# Shaping a nanobody against Mini-ribonuclease 3

A tyrosine on a helix, with two alanines one turn along, marks this site on Mini-ribonuclease 3 from Listeria monocytogenes serovar 1/2a. Glutamates and lysines border the patch.

Target sequence: MAEVKEYKQLNGLALAYMGDAVYEKFIREYLLAAGKTKPNQLHKTATKFVSAKGQAVALKAMIAEGFLTEEEDRIAKRGRNAKSYTVPKNTDPGTYSMSTSFEAVLGYLYLAGEMERLQEWMEKALEIVEKGVETN

Starting nanobody: QVQLVESGGGMVQPGGSLRLSCAASGFTSSLLAMSWVRRAPGKGPEWVSTILAIDDSTDYADSVKGRFTISRDNAKNTLYLQMNSLKPEDTALYYCAKLQLIGGRFRFYWGQGTQVTVSS

Co-folded model of the target and the binder:
């Protein structure tokens, strides 16, 4: 694994850039391991997790239950405060800001080598999004 | 202590039906993917069907599509397989499987299996 020694100084968007890839990889592994192999079904199902809405739902629930450490909360704020000129037209700014915060923490944990905590985050997020579907 | 306990197997004539059940207990998450896998005499494992909670997503092997229906009852933490129009080639030991994340890798935990025999 390549080492990024300056990861503590990366801005929220740079961290989210990495976290986006990390979470996408995790969700793809999950769906393939579960036996989903048809491309249209893979894309449709993955979008429920990796979309801004899915990530925002996960992070809001994680914050509400006190899941984040103080350091993770600081990184999440860095993601929330990041300026972006590319907010998707179908996503409100608050949802996009929350999704950027989610990805920024994942990117930070990955670059820091905190693999156990990274797994806890992604597993928690997966559970929250799936449970939200069941409660409806 | 995690457990998957299959039931509902038995002998049935061609064209008949069976409903398999799998009770899951002791898992930290009841929401990850669950599957049915079968092993016919002298053969390796064959995937039958998978269900995800996220969108009621189900998928089936071509050999059982249209005849088998996978479902789950999350309140009872139970997986089902409704098997209709059974054929002799459906004879197998049927395993319930639950996807786990262990040490950063997705792996299946398996039950003991329940025998299904389709013969005249």
């Amino acid at each position: 694994m390549a080492e990024v020694k300056e990861y503590k100084q990366l801005n929220g968007l740079a961290l989210a850039y990495m976290g986006d890839a990390v979470y996408e990889k995790f969700i793809r592994e999950y769906l393939l391991a579960a036996g989903k192999t048809k491309p249209n079904q893979l894309h449709k199902t993955a979008t429920k997790f990796v979309s801004a809405k899915g990530q925002a739902v996960a992070l809001k629930a994680m914050i509400a239950e006190g899941f984040l450490t103080e350091e993770e909360d600081r990184i999440a704020k860095r993601g929330r405060n990041a300026k972006s000129y590319t907010v998707p037209k179908n996503t409100d700014p608050g949802t996009y800001s929350m999704s950027t915060s989610f990805e920024a923490v994942l990117g930070y944990l990955y670059l820091a080598g905190e693999m156990e905590r990274l797994q806890e985050w992604m597993e928690k997020a997966l559970e929250i999004v799936e449970k939200g579907v069941e409660t409806n | 202590q995690v457990q998957l306990v299959e039931s509902g197997g038995g002998m049935v004539q061609p064209g008949g039906s069976l409903r398999l059940s799998c009770a899951a207990s002791g898992f930290t998450s009841s929401l990850l993917a669950m599957s049915w896998v079968r092993r016919a005499p002298g053969k390796g494992p064959e995937w039958v069907s998978t269900i995800l909670a996220i969108d009621d997503s189900t998928d089936y092997a071509d050999s059982v599509k249209g005849r088998f229906t996978i479902s789950r009852d999350n309140a009872k933490n139970t997986l089902y397989l409704q098997m209709n129009s059974l054929k002799p080639e459906d004879t197998a030991l049927y395993y319930c499987a639950k996807l786990q994340l262990i040490g950063g890798r997705f792996r299946f935990y398996w039950g003991q299996g329940t025998q299904v025999t389709v013969s005249s």

All structures and outcomes here are computed predictions, and none has been measured. Numbering is sequential along each chain and follows no antibody scheme. Every substitution is in the binder, whose recognition loops are CDR1, CDR2 and CDR3. Each step is compared with the parent sequence, the best design so far, and only improvements are carried forward.

## Step 1: L31Y and I54Q

The predicted consequence of L31Y with I54Q is greatly weakened binding. In the parent sequence, L31 of CDR1 rests against target E130, K131 and E134, while I54 of CDR2 meets a largely nonpolar patch including target F49, V129 and V133. The variant has no reliable docked position. Polar glutamine may suit that patch poorly, but the tyrosine could also be responsible.

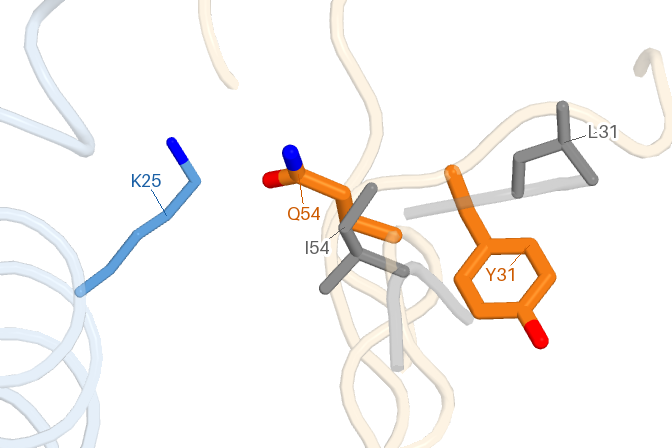
I54Q and L31Y near target K25, with the old binder overlaid on the new pose, old side chains gray, new ones orange and target residues blue. Each close-up shows one of several predicted models, with close polar atoms joined by dashes; the text counts only contacts that most of the models share.

## Step 2: L32G and F108W

As far as predicted binding goes, L32G with F108W is beneficial. L32 lies against target Y30 and L126; G32 instead makes backbone hydrogen bonds to target Y30 and E130. In CDR3, F108 only grazes the surface, whereas W108 hydrogen-bonds to the backbone of target A33 and contacts target A34. Glycine may let CDR1 settle closer, and tryptophan offers a donor that phenylalanine lacks. Either could account for the gain, and both enter the parent sequence.

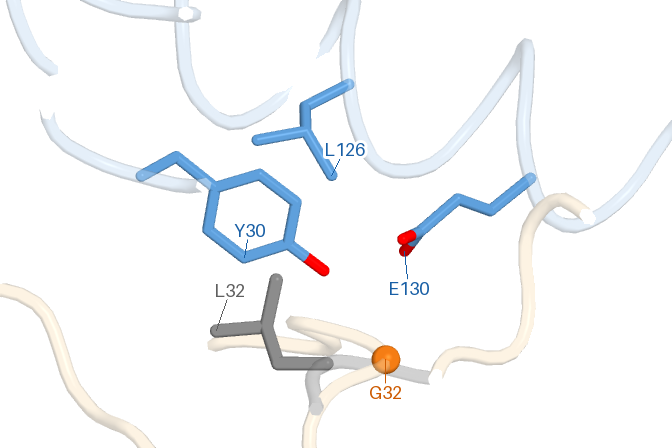
L32G with target Y30, L126 and E130.

## Step 3: L101P

With L101P, predicted binding goes up. In CDR3, proline keeps leucine's contact with target E123 but gives up target F26 and Q119. Meanwhile, the backbones of binder L31 and G32 gain hydrogen bonds to target E134. Proline restricts loop shape, so the benefit may come indirectly, from how the whole binder sits. P101 is carried forward.

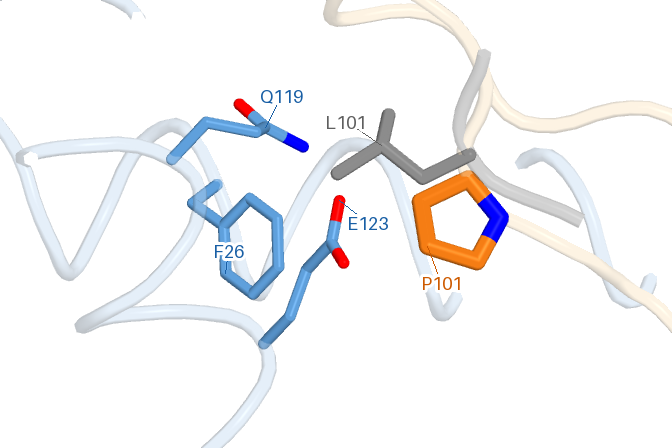
L101P with target F26, Q119 and E123.

## Step 4: S30G and S57T

S30G with S57T leaves modelled binding about unchanged. In CDR1, glycine forfeits serine's hydrogen bonds to target E130 and E134, while binder T28 gains a backbone bond to target K131. In CDR2, threonine retains a hydroxyl and the bond to target K36. Gains and losses may cancel, and the pair is not adopted.

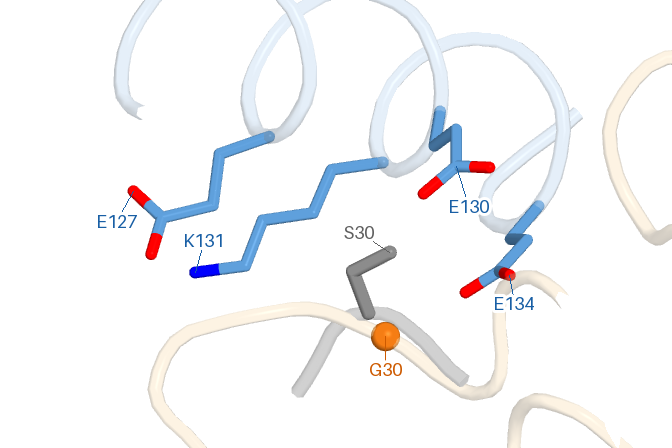
S30G with target E127, E130, K131 and E134.

## Step 5: A33V

The binder bearing A33V is predicted to engage the target about as tightly as the parent sequence does. This CDR1 position adds packing against target A34 but loses its backbone hydrogen bond to target Y30. Binder G32, A53 and N74 also lose interactions with target E134, perhaps offsetting the added nonpolar contact. The parent sequence stands.

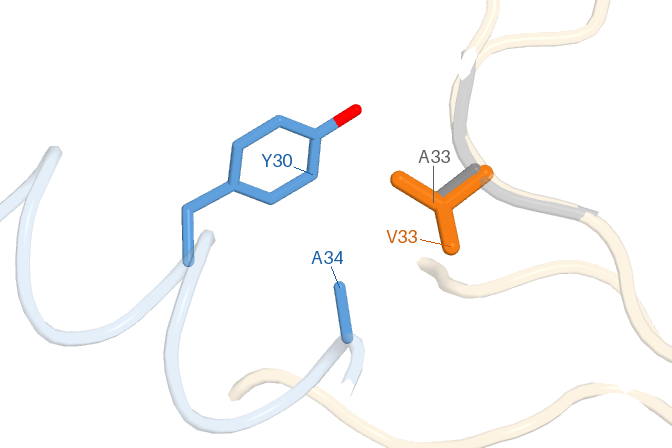
A33V with target Y30 and A34.

## Step 6: S30G and A33V

Binding after S30G with A33V is predicted to improve. V33 sits against target Y30 and A34, and G30 again sheds serine's hydrogen bonds as the backbone of binder T28 reaches target K131. This time binder G32, A53 and N74 keep their hold on target E134. Since valine alone is neutral, glycine's flexibility may help the loop accommodate it. Both join the parent sequence.

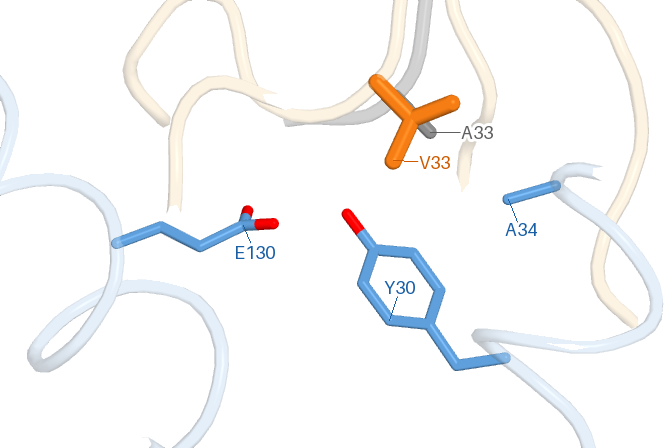
A33V with target Y30, A34 and E130.

## Step 7: L31K and A53Y

The expected consequence of L31K with A53Y is weakened binding. K31 adds a salt bridge to target E134, and Y53 in CDR2 touches that glutamate as alanine does. However, binder T28 and G32 lose their backbone bonds to target K131 and E134, respectively. A new charge pair may not repay a disturbed CDR1.

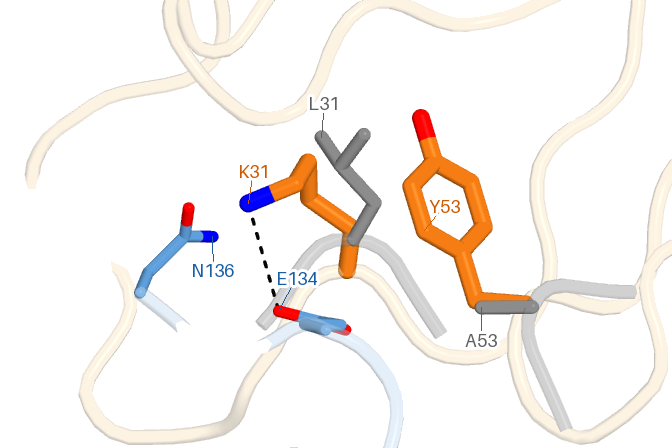
L31K and A53Y with target E134 and N136.

## Step 8: L31N and L99M

For modelled binding, L31N with L99M is strongly detrimental. N31 keeps the backbone bond to target E134, and M99 in CDR3 covers target Y30, A33 and A34 just as leucine does. Elsewhere, binder G32 loses target E134, P101 loses target E123 and F106 loses target L126. Other contacts appear, however, and the exchange does not readily explain so large a drop.

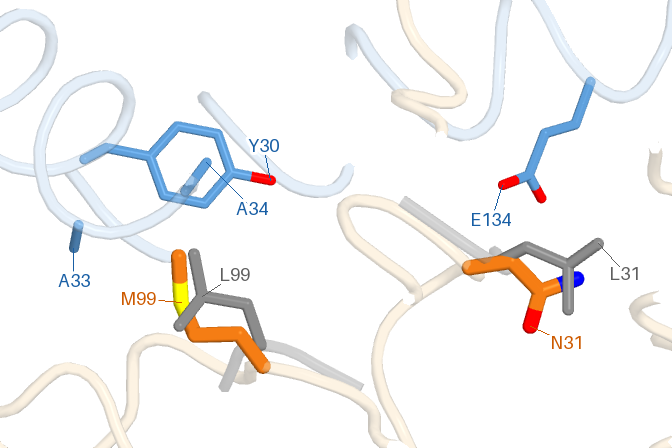
L99M and L31N with target Y30, A33, A34 and E134.

## Step 9: A53F and F106M

With A53F and F106M, computed binding goes down. F106 in CDR3 spans target F26, E29, Y30, A33 and L126, and methionine reaches all but the last. F53 still meets target E134. A flexible chain may cover the helices less well than a flat ring, or binder position 53 may have little room for bulk.

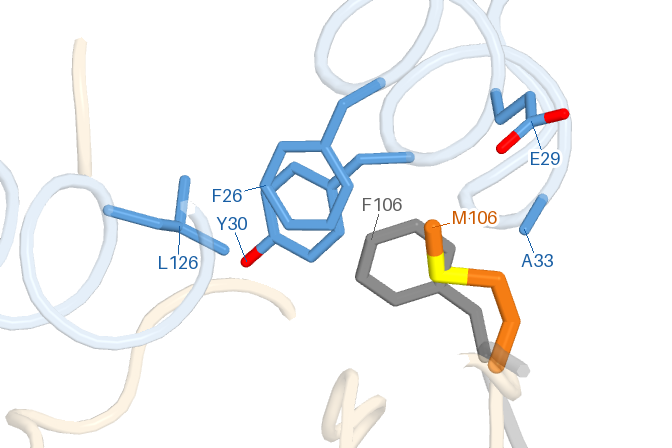
F106M with target F26, E29, Y30, A33 and L126.

## Step 10: V33A

V33A slightly weakens predicted binding. Alanine recovers the backbone bond to target Y30 but no longer reaches target A34, and binder T28 loses its bond to target K131. This reversal isolates a modest advantage for valine when the binder also carries G30.

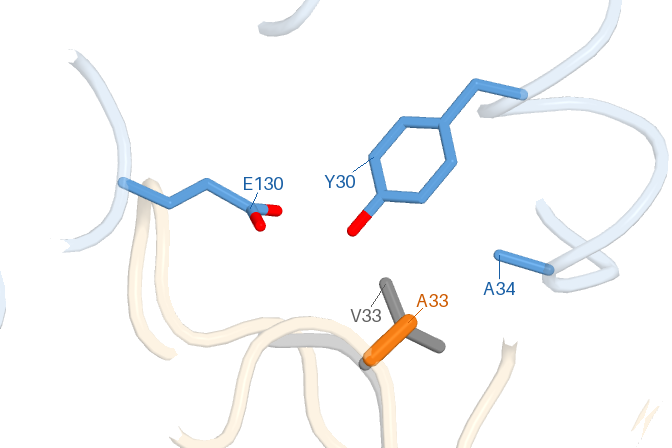
V33A with target Y30, A34 and E130.

## Step 11: G30Y and A53N

The binder bearing G30Y and A53N is expected to engage the target far less tightly than the parent sequence does. Where glycine skims the surface, tyrosine finds no lasting partner. N53 leaves target E134 and only brushes target E130. The backbone bonds from binder T28, L31 and G32 all disappear, suggesting that CDR1 is displaced.

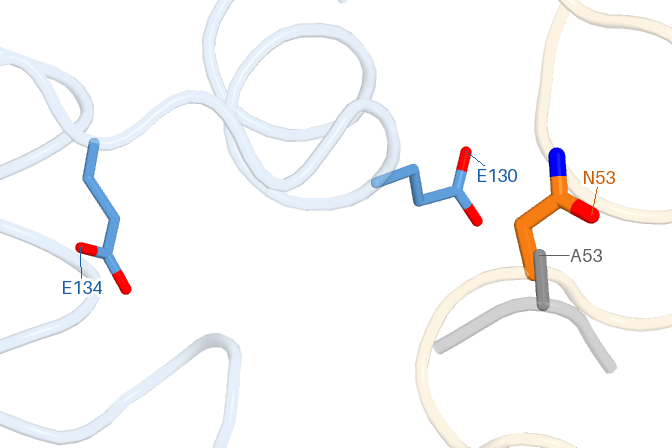
A53N with target E130 and E134.

## Step 12: T28D and G104Q

Binding after T28D with G104Q is reduced in the prediction. T28 hydrogen-bonds to target E127, whereas aspartate puts a negative charge beside that glutamate. Position 104 in CDR3 makes only glancing contact before and after. Repulsion is a plausible cause, although neither substitution is tested alone.

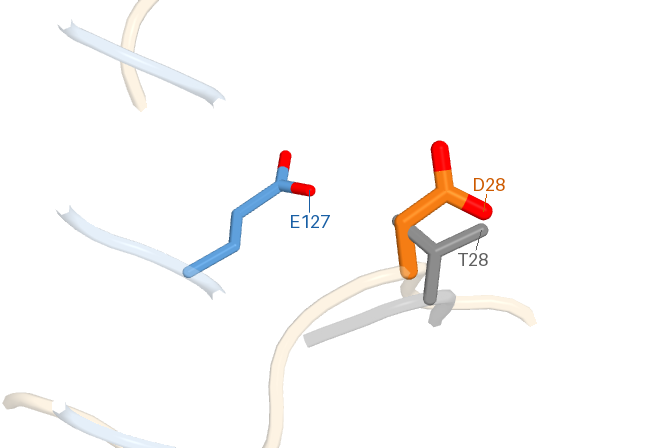
T28D with target E127.

## Step 13: G30Y and L99W

The computed consequence of G30Y with L99W is much weaker binding. No dependable complex emerges. Tryptophan may be too large for leucine's place against target Y30, A33 and A34, but G30Y also features in the steep decline of step 11, so the cause remains open.

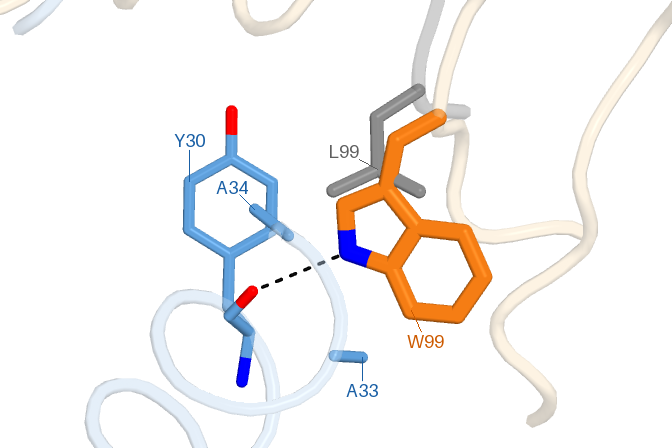
L99W with target Y30, A33 and A34.

## Step 14: F106W

As far as predicted binding goes, F106W is roughly neutral. Tryptophan covers the same target residues as phenylalanine, including L126, which suggests that either aromatic ring suits this surface. The parent sequence keeps F106.

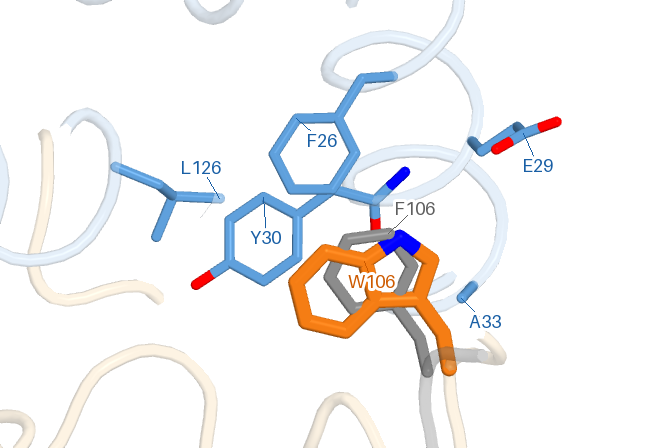
F106W with target F26, E29, Y30, A33 and L126.

## Step 15: G32R and L99T

With G32R and L99T, expected binding falls sharply. In the parent sequence, the G32 backbone bonds to target E134 and L99 covers the tyrosine and alanine patch. The variant cannot be placed with confidence. Arginine may crowd CDR1, while the shorter, polar threonine may leave the patch poorly covered.

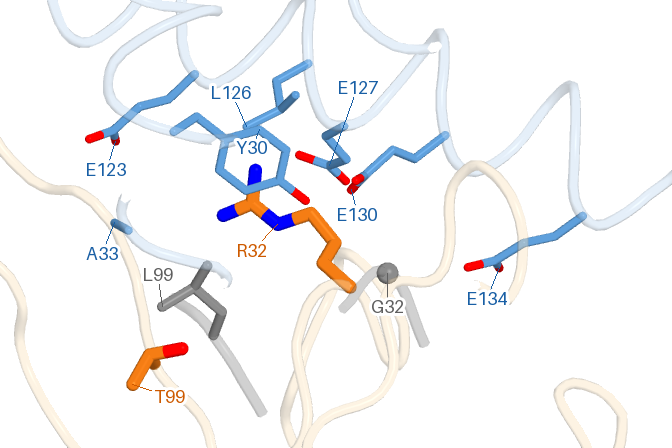
G32R and L99T with target Y30, A33, E123, L126, E127, E130 and E134.

## Step 16: V33F and L99Q

V33F with L99Q greatly weakens modelled binding. Binder V33 and L99 both lean on target Y30 and A34, and replacing them together leaves the docking uncertain. Phenylalanine's bulk, glutamine's polarity or both could spoil this shared nonpolar contact.

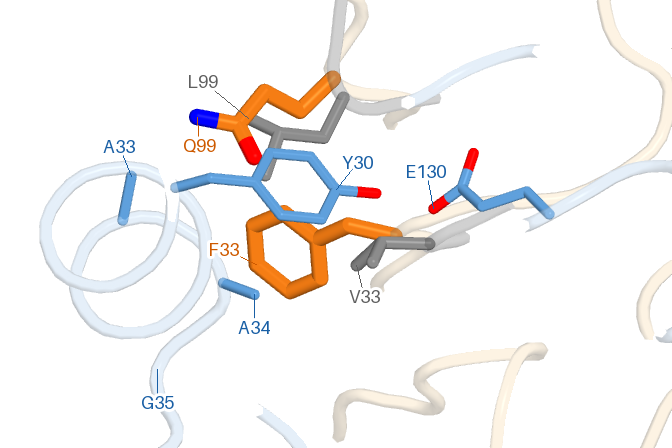
V33F and L99Q with target Y30, A33, A34, G35 and E130.

## Step 17: I54L and W108F

The binder bearing I54L and W108F is predicted to hold the target far less tightly than the parent sequence does. L54 meets target K48, F49 and V133, as isoleucine does, and position 108 now makes only light contact with either ring. The contacts do not explain the loss.

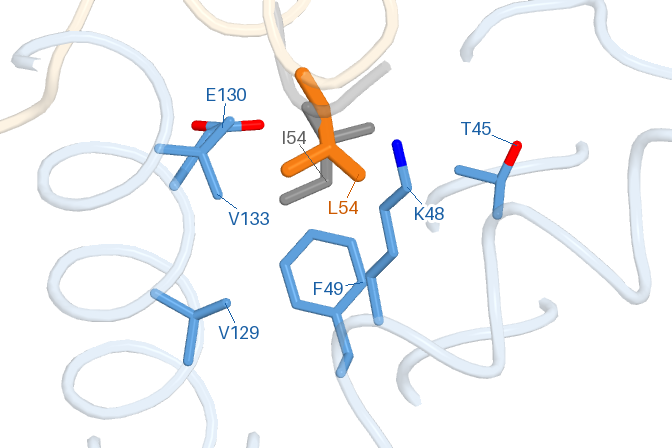
I54L with target T45, K48, F49, V129, E130 and V133.

## Step 18: L52E and L99F

Binding after L52E with L99F is computed to be greatly reduced. L52 of CDR2 lies against target K36, and glutamate could in principle pair with that lysine, but no convincing bound arrangement appears. Leucine may be better suited to the lysine's hydrocarbon stem, or a rigid ring at binder position 99 may fit poorly beside target Y30.

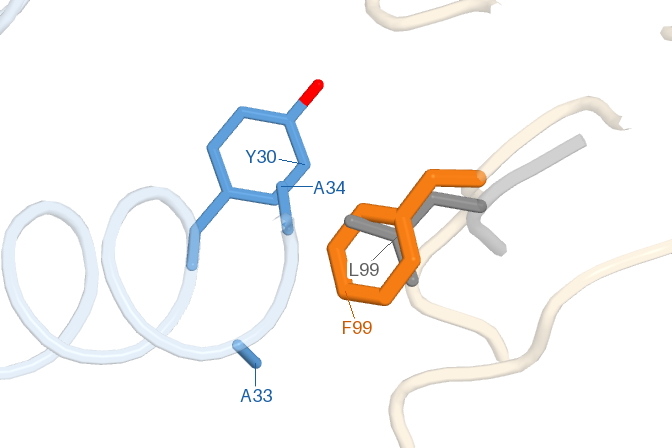
L99F with target Y30, A33 and A34.

## Step 19: T28S and P101F

The predicted consequence of T28S with P101F is weakened binding. Serine keeps the backbone bond to target K131 but loses threonine's bond to target E127. F101 reaches target F26 and Q119 as well as E123, much like the original leucine. As in step 3, proline's shape may matter more than broad contact, though T28S could also account for the decline.

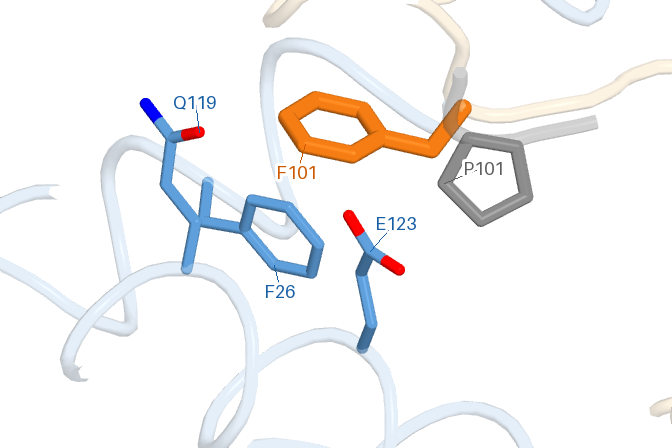
P101F with target F26, Q119 and E123.

## What this target wants from a binder

The best design is the one from step 6. It carries S30G, L32G, A33V, L101P and F108W, has a confidently modelled interface, and is predicted to bind far better than the starting nanobody.

Final sequence: QVQLVESGGGMVQPGGSLRLSCAASGFTSGLGVMSWVRRAPGKGPEWVSTILAIDDSTDYADSVKGRFTISRDNAKNTLYLQMNSLKPEDTALYYCAKLQPIGGRFRWYWGQGTQVTVSS

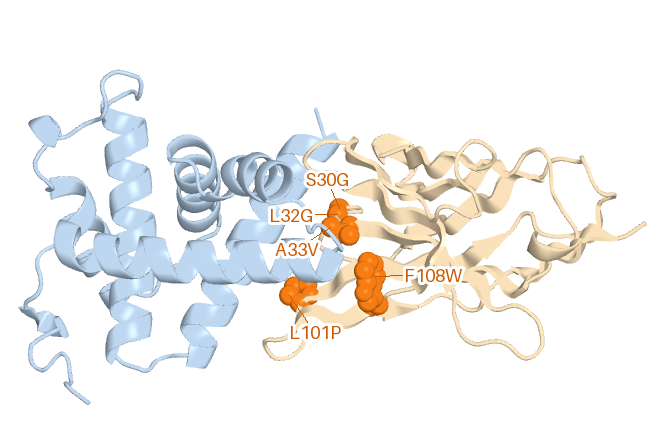
The whole final complex, with the target pale blue, the binder pale orange and side chains that differ from the start as orange spheres.

The predictions favor nonpolar cover for target Y30, A33 and A34, supplied by valine at binder position 33, leucine at 99 and an aromatic ring at 106. Proline is favored at 101. Tryptophan is worth retaining at 108, although its contribution is never isolated.

Along the charged edge, they favor glycines at binder positions 30 and 32, in a CDR1 whose backbone bonds to target K131 and E134, with binder T28 bonding to target E127. In CDR2, the favored design places a small A53 against target E134, I54 against target K48, F49 and V133, and L52 and the hydroxyl of S57 against target K36.

The predictions disfavor variants with bulky residues at binder positions 30, 32, 33 or 53, a negative charge at 28, or replacements for binder L31, I54 or L99. These cautions come from paired substitutions, so each position's share is uncertain. Overall, they favor preserving the CDR1 backbone bonds and the close nonpolar fit over adding side-chain contacts.